Side-chain requirements of a minibinder against a Sel1 repeat family protein

A binder at this site must cover a largely helical surface where aromatic and aliphatic side chains lie among charged and amide groups. It has to bury the former without leaving the latter short of polar partners. The target is a Sel1 repeat family protein from Gammaproteobacteria, and the binder has 83 residues. All structures and effects described here are computed, and none is measured.

Target sequence: MRYSWLILLVLLVGCASRPSERAIINMPVSDVLPLAEEGDSNAMHALCYRYLYGEDGAQKNYETAFKWCEKSALTGQSSSLTLLAEMYYLGQYVKRDYDKAFTYYKKAAGKDHNHAQFMLFVMYNSGQSVEKDIKKAEYWIKRAARNGNPQAQKILRN

Starting binder: MIKVNLKELLKKAKDPEVLRHVANGVLAKSGGKVAIDKDGNVEVSAKELLDVLEIEKENAEDDGKPDSAKVIEQAIETVKELA

Computed backbone of the complex, before any changes:
């Protein structure tokens, strides 16, 4: 009985209080924010995305987006690594920095994020942050296509 | 969604890096839903293209390239008329 009560308490607190990524998509900012403050990486990513694009009840705010993307990326969340890389690649809110963009895209690509893999193709093909390398570019576009990247699939089909 | 030829939009740019920065910026921003064909045609939301153009205008100003920034500003106005 003591053993069962302890297991039940842990399961109720741990499992019941952590919504899925899909459930977070449907939550208002007011419900997502406490989850993100408690360290839920998908909630942190959702806030980054919403503030970056001004969507789902968030007014566009690049500073707020950047702070949440940094926190989420520290957990290894591949979509946040990709958005953080995009901000450095473009110079959005932060000064353009191809070295930082490459670092974050490479981390996300290692987790099979297909857009990050496609951007490694772009960067190797253009020599951004790294020396131009057509063989590495081919490697990454093929991985991106295998992982469902539509632009990579279109390029390889032609 | 709009269909735009990036080479035509930026044809007045003397610096070839302007076209490259905008094209790669569009690819970076769109999450893989945008395709640029061999002739420079792209289908993209006007909002996303404007975001990239505004960023690249600021980058050109920061790099001390006011002529490039002026060409990009003209491109911004053209895209606003298409939207």
């Amino acid at each position: 009985m003591r053993y069962s009560w302890l297991i039940l308490l842990v399961l109720l607190v741990g499992c019941a209080s952590r919504p899925s990524e899909r459930a977070i998509i449907n939550m208002p900012v007011s419900d997502v924010l406490p989850l993100a403050e408690e360290g839920d990486s998908n909630a942190m990513h959702a806030l980054c995305y919403r503030y970056l694009y001004g969507e789902d009840g968030a007014q566009k705010n690049y500073e707020t987006a950047f702070k949440w993307c940094e926190k989420s990326a520290l957990t290894g969340q591949s979509s946040s690594l990709t958005l953080l890389a995009e901000m450095y690649y473009l110079g959005q809110y932060v000064k353009r920095d191809y070295d930082k963009a490459f670092t974050y895209y490479k981390k996300a690509a290692g987790k099979d994020h297909n857009h990050a893999q496609f951007m490694l193709f772009v960067m190797y093909n253009s020599g951004q942050s790294v020396e131009k390398d057509i063989k590495k570019a081919e490697y990454w576009i093929k991985r991106a296509a295998r992982n469902g990247n539509p632009q990579a699939q279109k390029i390889l089909r032609n | 969604m709009i269909k735009v030829n990036l080479k035509e939009l930026l044809k007045k740019a003397k610096d070839p890096e302007v076209l490259r920065h905008v094209a790669n910026g569009v690819l970076a921003k769109s999450g893989g839903k945008v395709a640029i064909d061999k002739d420079g045609n792209v289908e993209v939301s006007a909002k996303e293209l404007l975001d990239v153009l505004e960023i690249e205008k600021e980058n050109a100003e920061d790099d001390g390239k006011p002529d490039s920034a002026k060409v990009i500003e003209q491109a911004i106005e053209t895209v606003k008329e298409l939207a």

In the starting model, binder helix 2 rests Asn24, Leu27 and Ala28 against target Tyr89, Phe118, Met119 and Gln151. The loop after it makes backbone hydrogen bonds to target His115 and Gln151, while helix 3 packs on target Leu90 and forms salt bridges with Lys60 and Arg96. Each mutant is built from and compared with the working design, the best one so far.

As for Ala35Leu, the binder is predicted to end up binding far better. This loop alanine packs on target Lys154 and hydrogen-bonds to Gln151 through its backbone. Leucine packs on target Pro150 and Gln151, and binder Ile36 takes over the backbone bond, although binder His21 loses target Arg96. The larger nonpolar side chain probably covers surface that a methyl group cannot reach. This mutant becomes the working design.

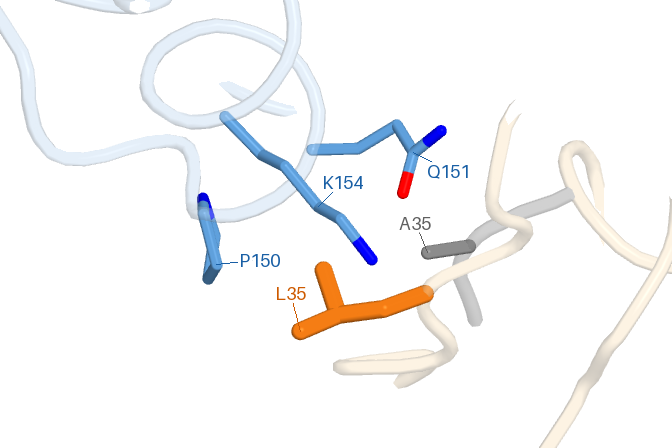
Ala35Leu beside target Pro150, Gln151 and Lys154, with the old side chain gray, the new one orange and target residues blue. Each close-up shows one of several predicted models, with close polar atoms joined by dashes; the text counts only contacts that most of the models share.

Under Leu27Phe, predicted affinity goes down. Both side chains pack from helix 2 on target Phe118 and Gln151, and binder Asn24 even gains a hydrogen bond to target Tyr89. The contacts do not explain the loss, though a rigid ring may fit less comfortably here.

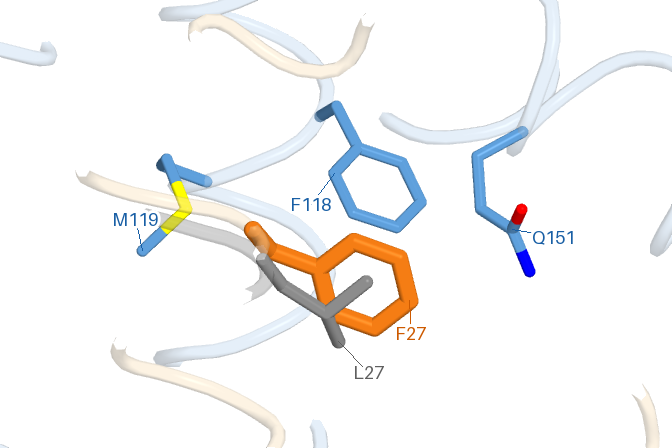
Leu27Phe with target Phe118, Met119 and Gln151.

Following Leu27Tyr, Lys47Pro and Asp51Ile, modelled binding is greatly reduced, and no reliable complex emerges. The substitutions put a ring against target Phe118, place proline in helix 3 where lysine bonded to the backbone of target Tyr53, and remove the salt bridge to target Lys60. Their effects cannot be separated.

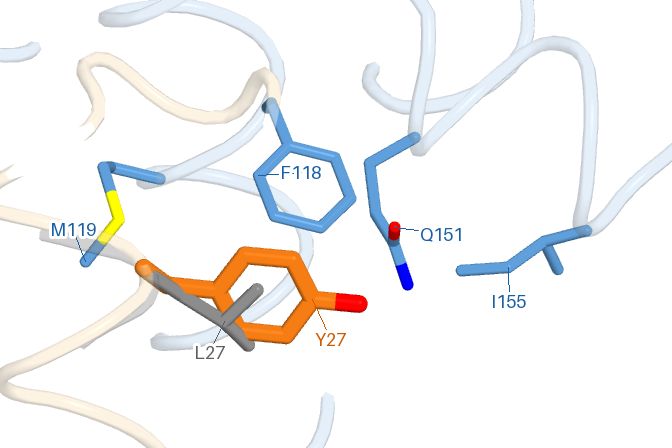
Leu27Tyr laid onto the earlier pose, with target Phe118, Met119, Gln151 and Ile155.

Against the target, the Asn24Ile, Ala28Glu and Leu35Met form is predicted to perform far worse than the working design. Its placement is uncertain, so new contacts cannot be assigned. Asn24 had packed on target Tyr89 and Val122, and Leu35 on Pro150 and Gln151. A carboxylate forced between target Tyr89 and Met119, where Ala28 sat, is one plausible cause.

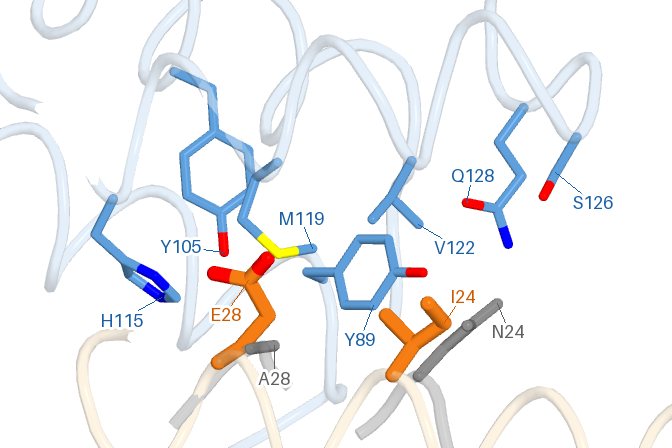
Ala28Glu and Asn24Ile laid onto the earlier pose, with target residues including Tyr89, Met119 and Val122.

With Ala28Leu, Leu35Pro and Asp37Asn in place, computed binding is much weaker, again without a dependable pose. Asp37 only grazed target Lys154. Crowding at binder position 28, or a proline that stiffens the loop and forfeits the packing of Leu35, could each be responsible.

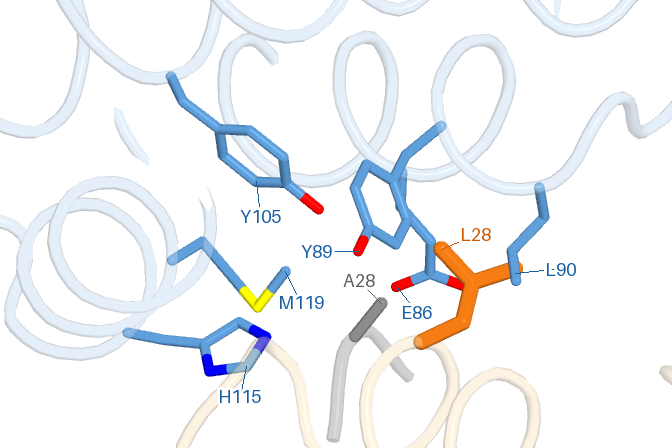
Ala28Leu laid onto the earlier pose, with target residues including Tyr89, His115 and Met119.

Following Lys29Pro, Ile36Arg and Asn59Glu, the target is expected to be bound less well. The binder docks differently. Position 29 leaves target Tyr53, Glu86 and Leu90 and only brushes Leu156, while position 36 loses its bond to Gln151. Position 59, in helix 3, trades target Leu90 and Arg96 for a salt bridge with Lys106 and packing on Tyr139 and Trp140. These new contacts apparently do not repay the loss of the original arrangement.

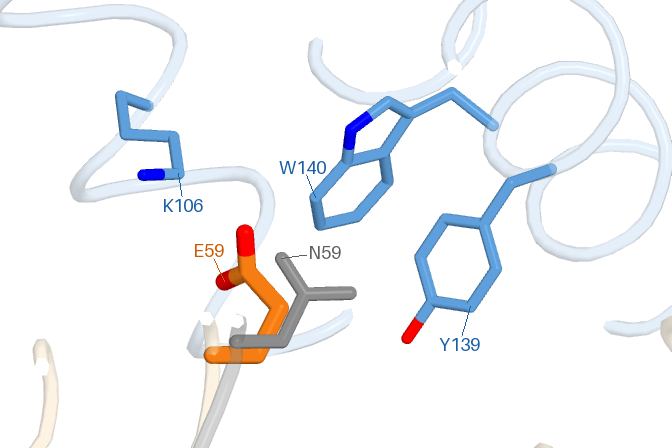
Asn59Glu with the old binder laid onto the new pose, beside target Lys106, Tyr139 and Trp140.

As for Lys29Phe, Val44Ile and Glu58Lys, the binder ends up with far better predicted binding. In the loop, Phe29 keeps the lysine's packing on target Tyr53 but gives up Leu90 and the salt bridge to Glu86. Binder Ser30 now packs on target Tyr53, the Gly31 backbone bonds to Glu86, and Asn24 bonds to Ser126, while binder Lys47 and Glu56 lose their links to target Tyr53 and Arg96. Aromatic packing may help seat the loop, but positions 44 and 58, though lacking steady target contacts, could contribute indirectly. All three substitutions are carried forward.

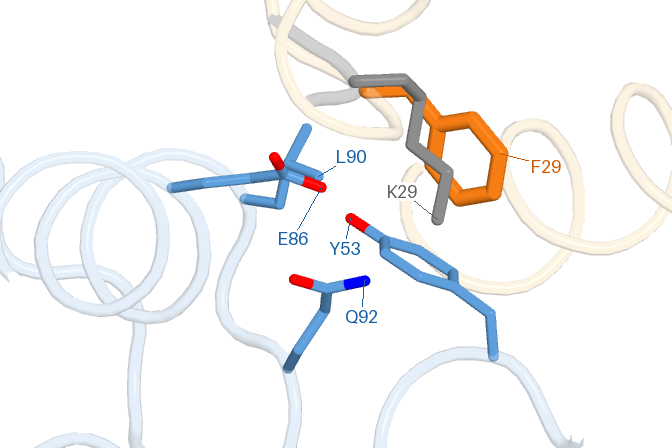
Lys29Phe with target Tyr53, Glu86, Leu90 and Gln92.

Under Ala28Trp, Gly32Gln and Asp63Glu, predicted affinity falls steeply and the binder finds no convincing position. Ala28 and Gly32 both bonded to target His115 through their backbones, a close approach that probably leaves little room for large side chains. The change at position 63 at least retains the charge that paired with target Arg96.

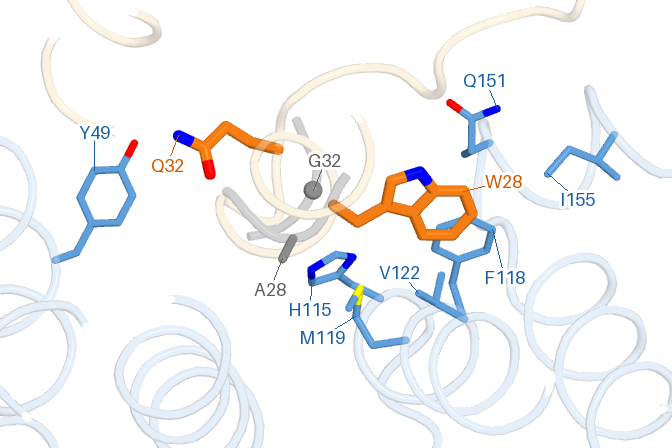
Ala28Trp and Gly32Gln laid onto the earlier pose, with target residues including His115, Phe118 and Met119.

Following Lys38Val, Asp51Glu and Asp63Glu, modelled binding is essentially unaltered. Val38 packs on target Asn158, which the lysine hardly reached. The longer acids in helix 3 keep the salt bridges to target Lys60 and Arg96, Glu51 adds a hydrogen bond to Tyr62, and binder Glu56 regains Arg96. These probably exposed contacts bring no net benefit, so the working design stands.

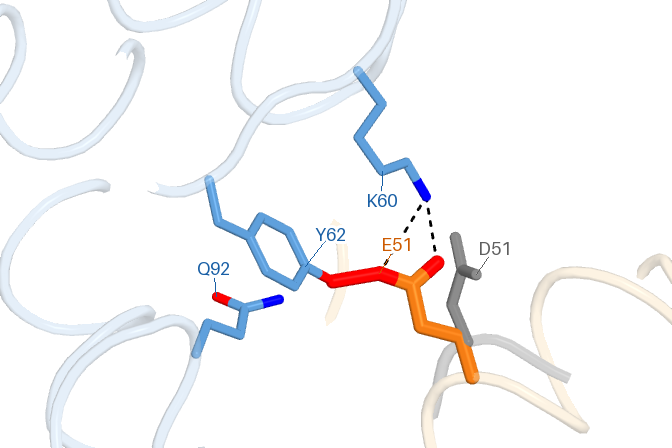
Asp51Glu with target Lys60, Tyr62 and Gln92.

Against the target, the Asp51Thr form is computed to perform on a par with the working design. Threonine loses the salt bridge to target Lys60 and only skims Tyr62. The ion pair thus seems dispensable, perhaps because water solvates both charges about as well as they stabilize each other.

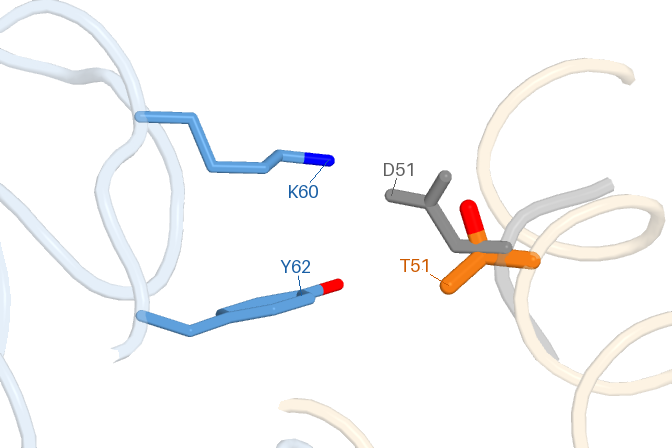
Asp51Thr with target Lys60 and Tyr62.

With Leu35Tyr in place, predicted binding is weaker. Tyrosine leaves target Pro150 and Gln151 to pack on Lys154 and Ile155 and hydrogen-bond to Asn158. Binder Leu27 also loses target Gln151, and the backbone bond to that residue shifts from binder Ile36 to Val34. The ring appears to displace the loop, at a cost that renewed contacts with target Arg96 do not offset.

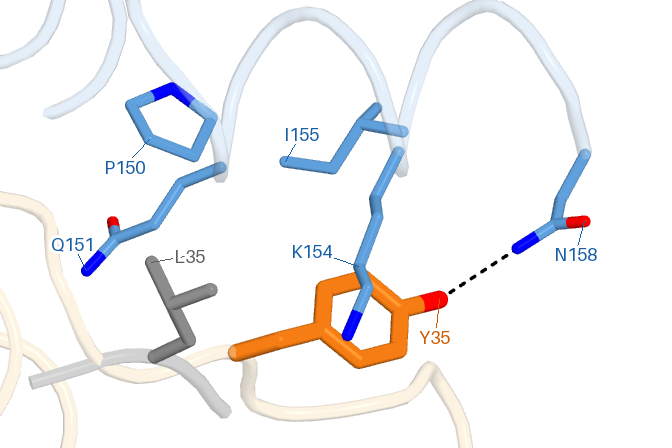
Leu35Tyr with target Pro150, Gln151, Lys154, Ile155 and Asn158.

Following Ser30Gly, the target is expected to be bound better. Glycine gives up the serine's packing on target Tyr53 but keeps the backbone hydrogen bonds to Tyr53 and Glu86, and binder Lys33 gains a salt bridge with target Glu55. Glycine permits backbone angles that other residues disfavor, so the loop may make these bonds with less strain. The substitution joins the working design.

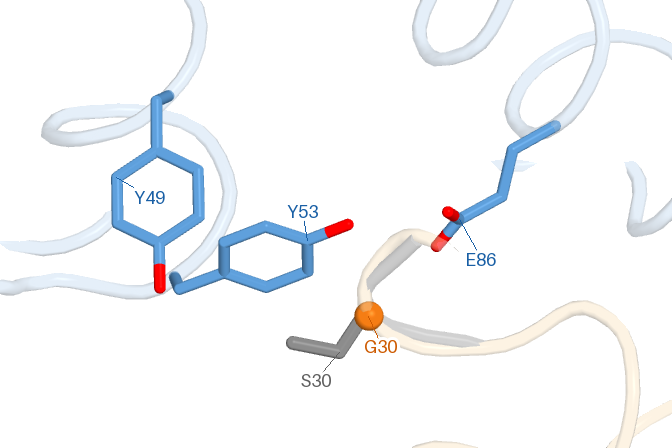
Ser30Gly with target Tyr49, Tyr53 and Glu86.

As for Lys38His, the binder is predicted to end up binding about as well as before. The lysine has no steady partner, and histidine makes only glancing contact with target Asn158. This loop position seems too peripheral to matter much.

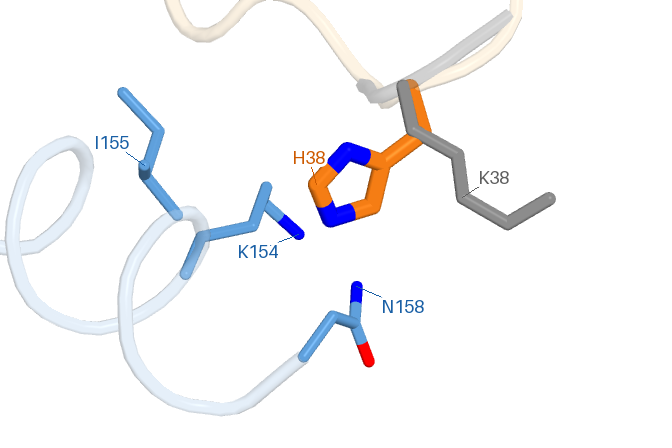
Lys38His with target Lys154, Ile155 and Asn158.

Under Ala28Leu, this time alone, computed affinity drops sharply. Leucine packs on target Tyr89, Leu90 and Met119 as alanine does, but the backbone bond to His115 disappears. Binder Asn24 loses target Val122 and Ser126, and binder Gly30 loses Tyr53, while His21 and Glu56 pick up target Arg96. The extra bulk probably wedges helix 2 away from the surface, which would also fit the earlier mutants that enlarge this residue.

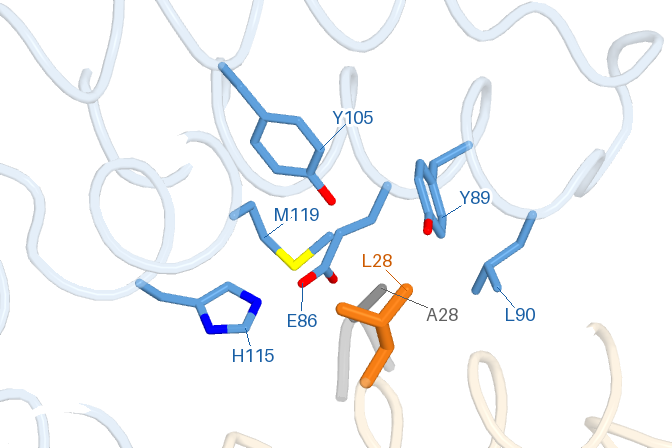
Ala28Leu with target residues including Tyr89, Leu90, His115 and Met119.

Following Lys47Met, modelled binding is about the same. Neither side chain at this helix 3 position holds a steady target contact in the current pose, so removing the charge presumably changes little.

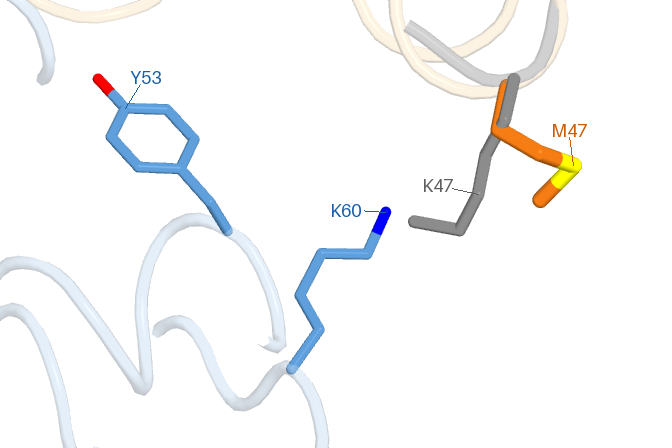
Lys47Met with target Tyr53 and Lys60.

Against the target, the Arg20Tyr, Gly25Ile and Ile36His form is predicted to perform far worse, with no trustworthy docking. Arg20 had hydrogen-bonded to target Ser126, Gly25 lay just within reach of Leu90, and the Ile36 backbone bonded to Gln151. A branched side chain at position 25 might obstruct helix 2, but no substitution is tested alone.

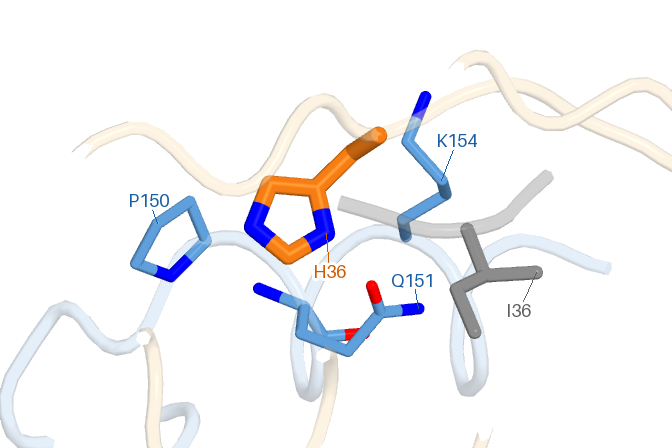
Ile36His laid onto the earlier pose, with target Pro150, Gln151 and Lys154.

With Leu27Met in place, predicted binding matches that of the working design. Methionine preserves the packing on target Phe118 and Gln151, and binder Phe29 reaches target Leu90. A flexible nonpolar chain apparently adapts to this spot better than phenylalanine does.

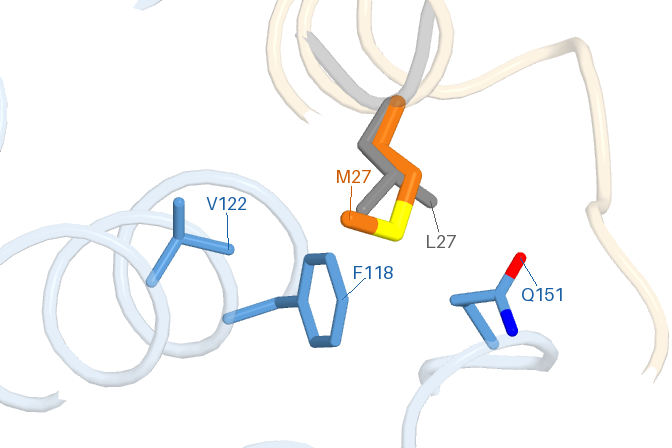
Leu27Met with target Phe118, Val122 and Gln151.

Following Leu35Glu, the target is expected to be bound about equally well. Leucine by now packs on target Pro150, Gln151 and Lys154. Glutamate keeps Pro150 and forms a salt bridge with Lys154, which may compensate for the lost packing. Leucine is retained.

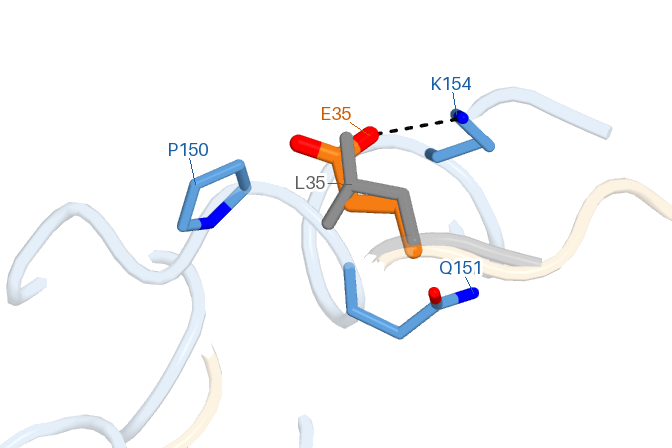
Leu35Glu with target Pro150, Gln151 and Lys154.

The best design overall carries Lys29Phe, Ser30Gly, Ala35Leu, Val44Ile and Glu58Lys. Its interface is modelled with confidence, and it is predicted to bind far better than the starting binder.

Final binder: MIKVNLKELLKKAKDPEVLRHVANGVLAFGGGKVLIDKDGNVEISAKELLDVLEIEKKNAEDDGKPDSAKVIEQAIETVKELA

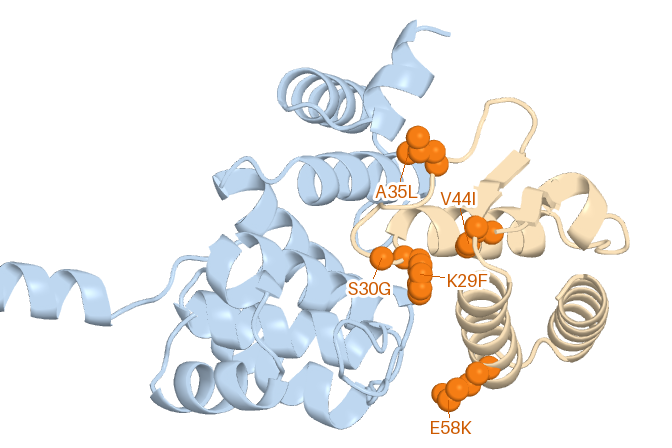
The final complex, with the target pale blue, the binder pale orange and side chains that differ from the start as orange spheres.

The predictions favor a binder that brings helix 2 and the following loop close to the target. Position 28 calls for a small side chain, alanine here, against target Tyr89, Leu90 and Met119. Position 27 suits leucine or methionine against target Phe118 and Gln151. Position 35 suits a medium-sized side chain that reaches target Pro150, either leucine or a glutamate paired with Lys154. Glycine is favored over serine at position 30, within a glycine run whose backbone bonds to target Tyr53, Glu86 and His115. Phe29 against target Tyr53 is supported only together with Ile44 and Lys58.

Binder Arg20 and Asn24 add bonds to target Ser126, and Ile55, Asn59 and Asp63 hold helix 3 against target Leu90, Gln92 and Arg96, though none is tested alone. Positions 38, 47 and 51 appear tolerant, and the salt bridge to target Lys60 seems optional. The predictions argue most strongly against bulk at position 28, and also against aromatic rings at 27 and 35. Prolines in the binding loop or helix 3, and side chains in place of Gly25 or Gly32, warrant caution, although that evidence comes only from combined substitutions.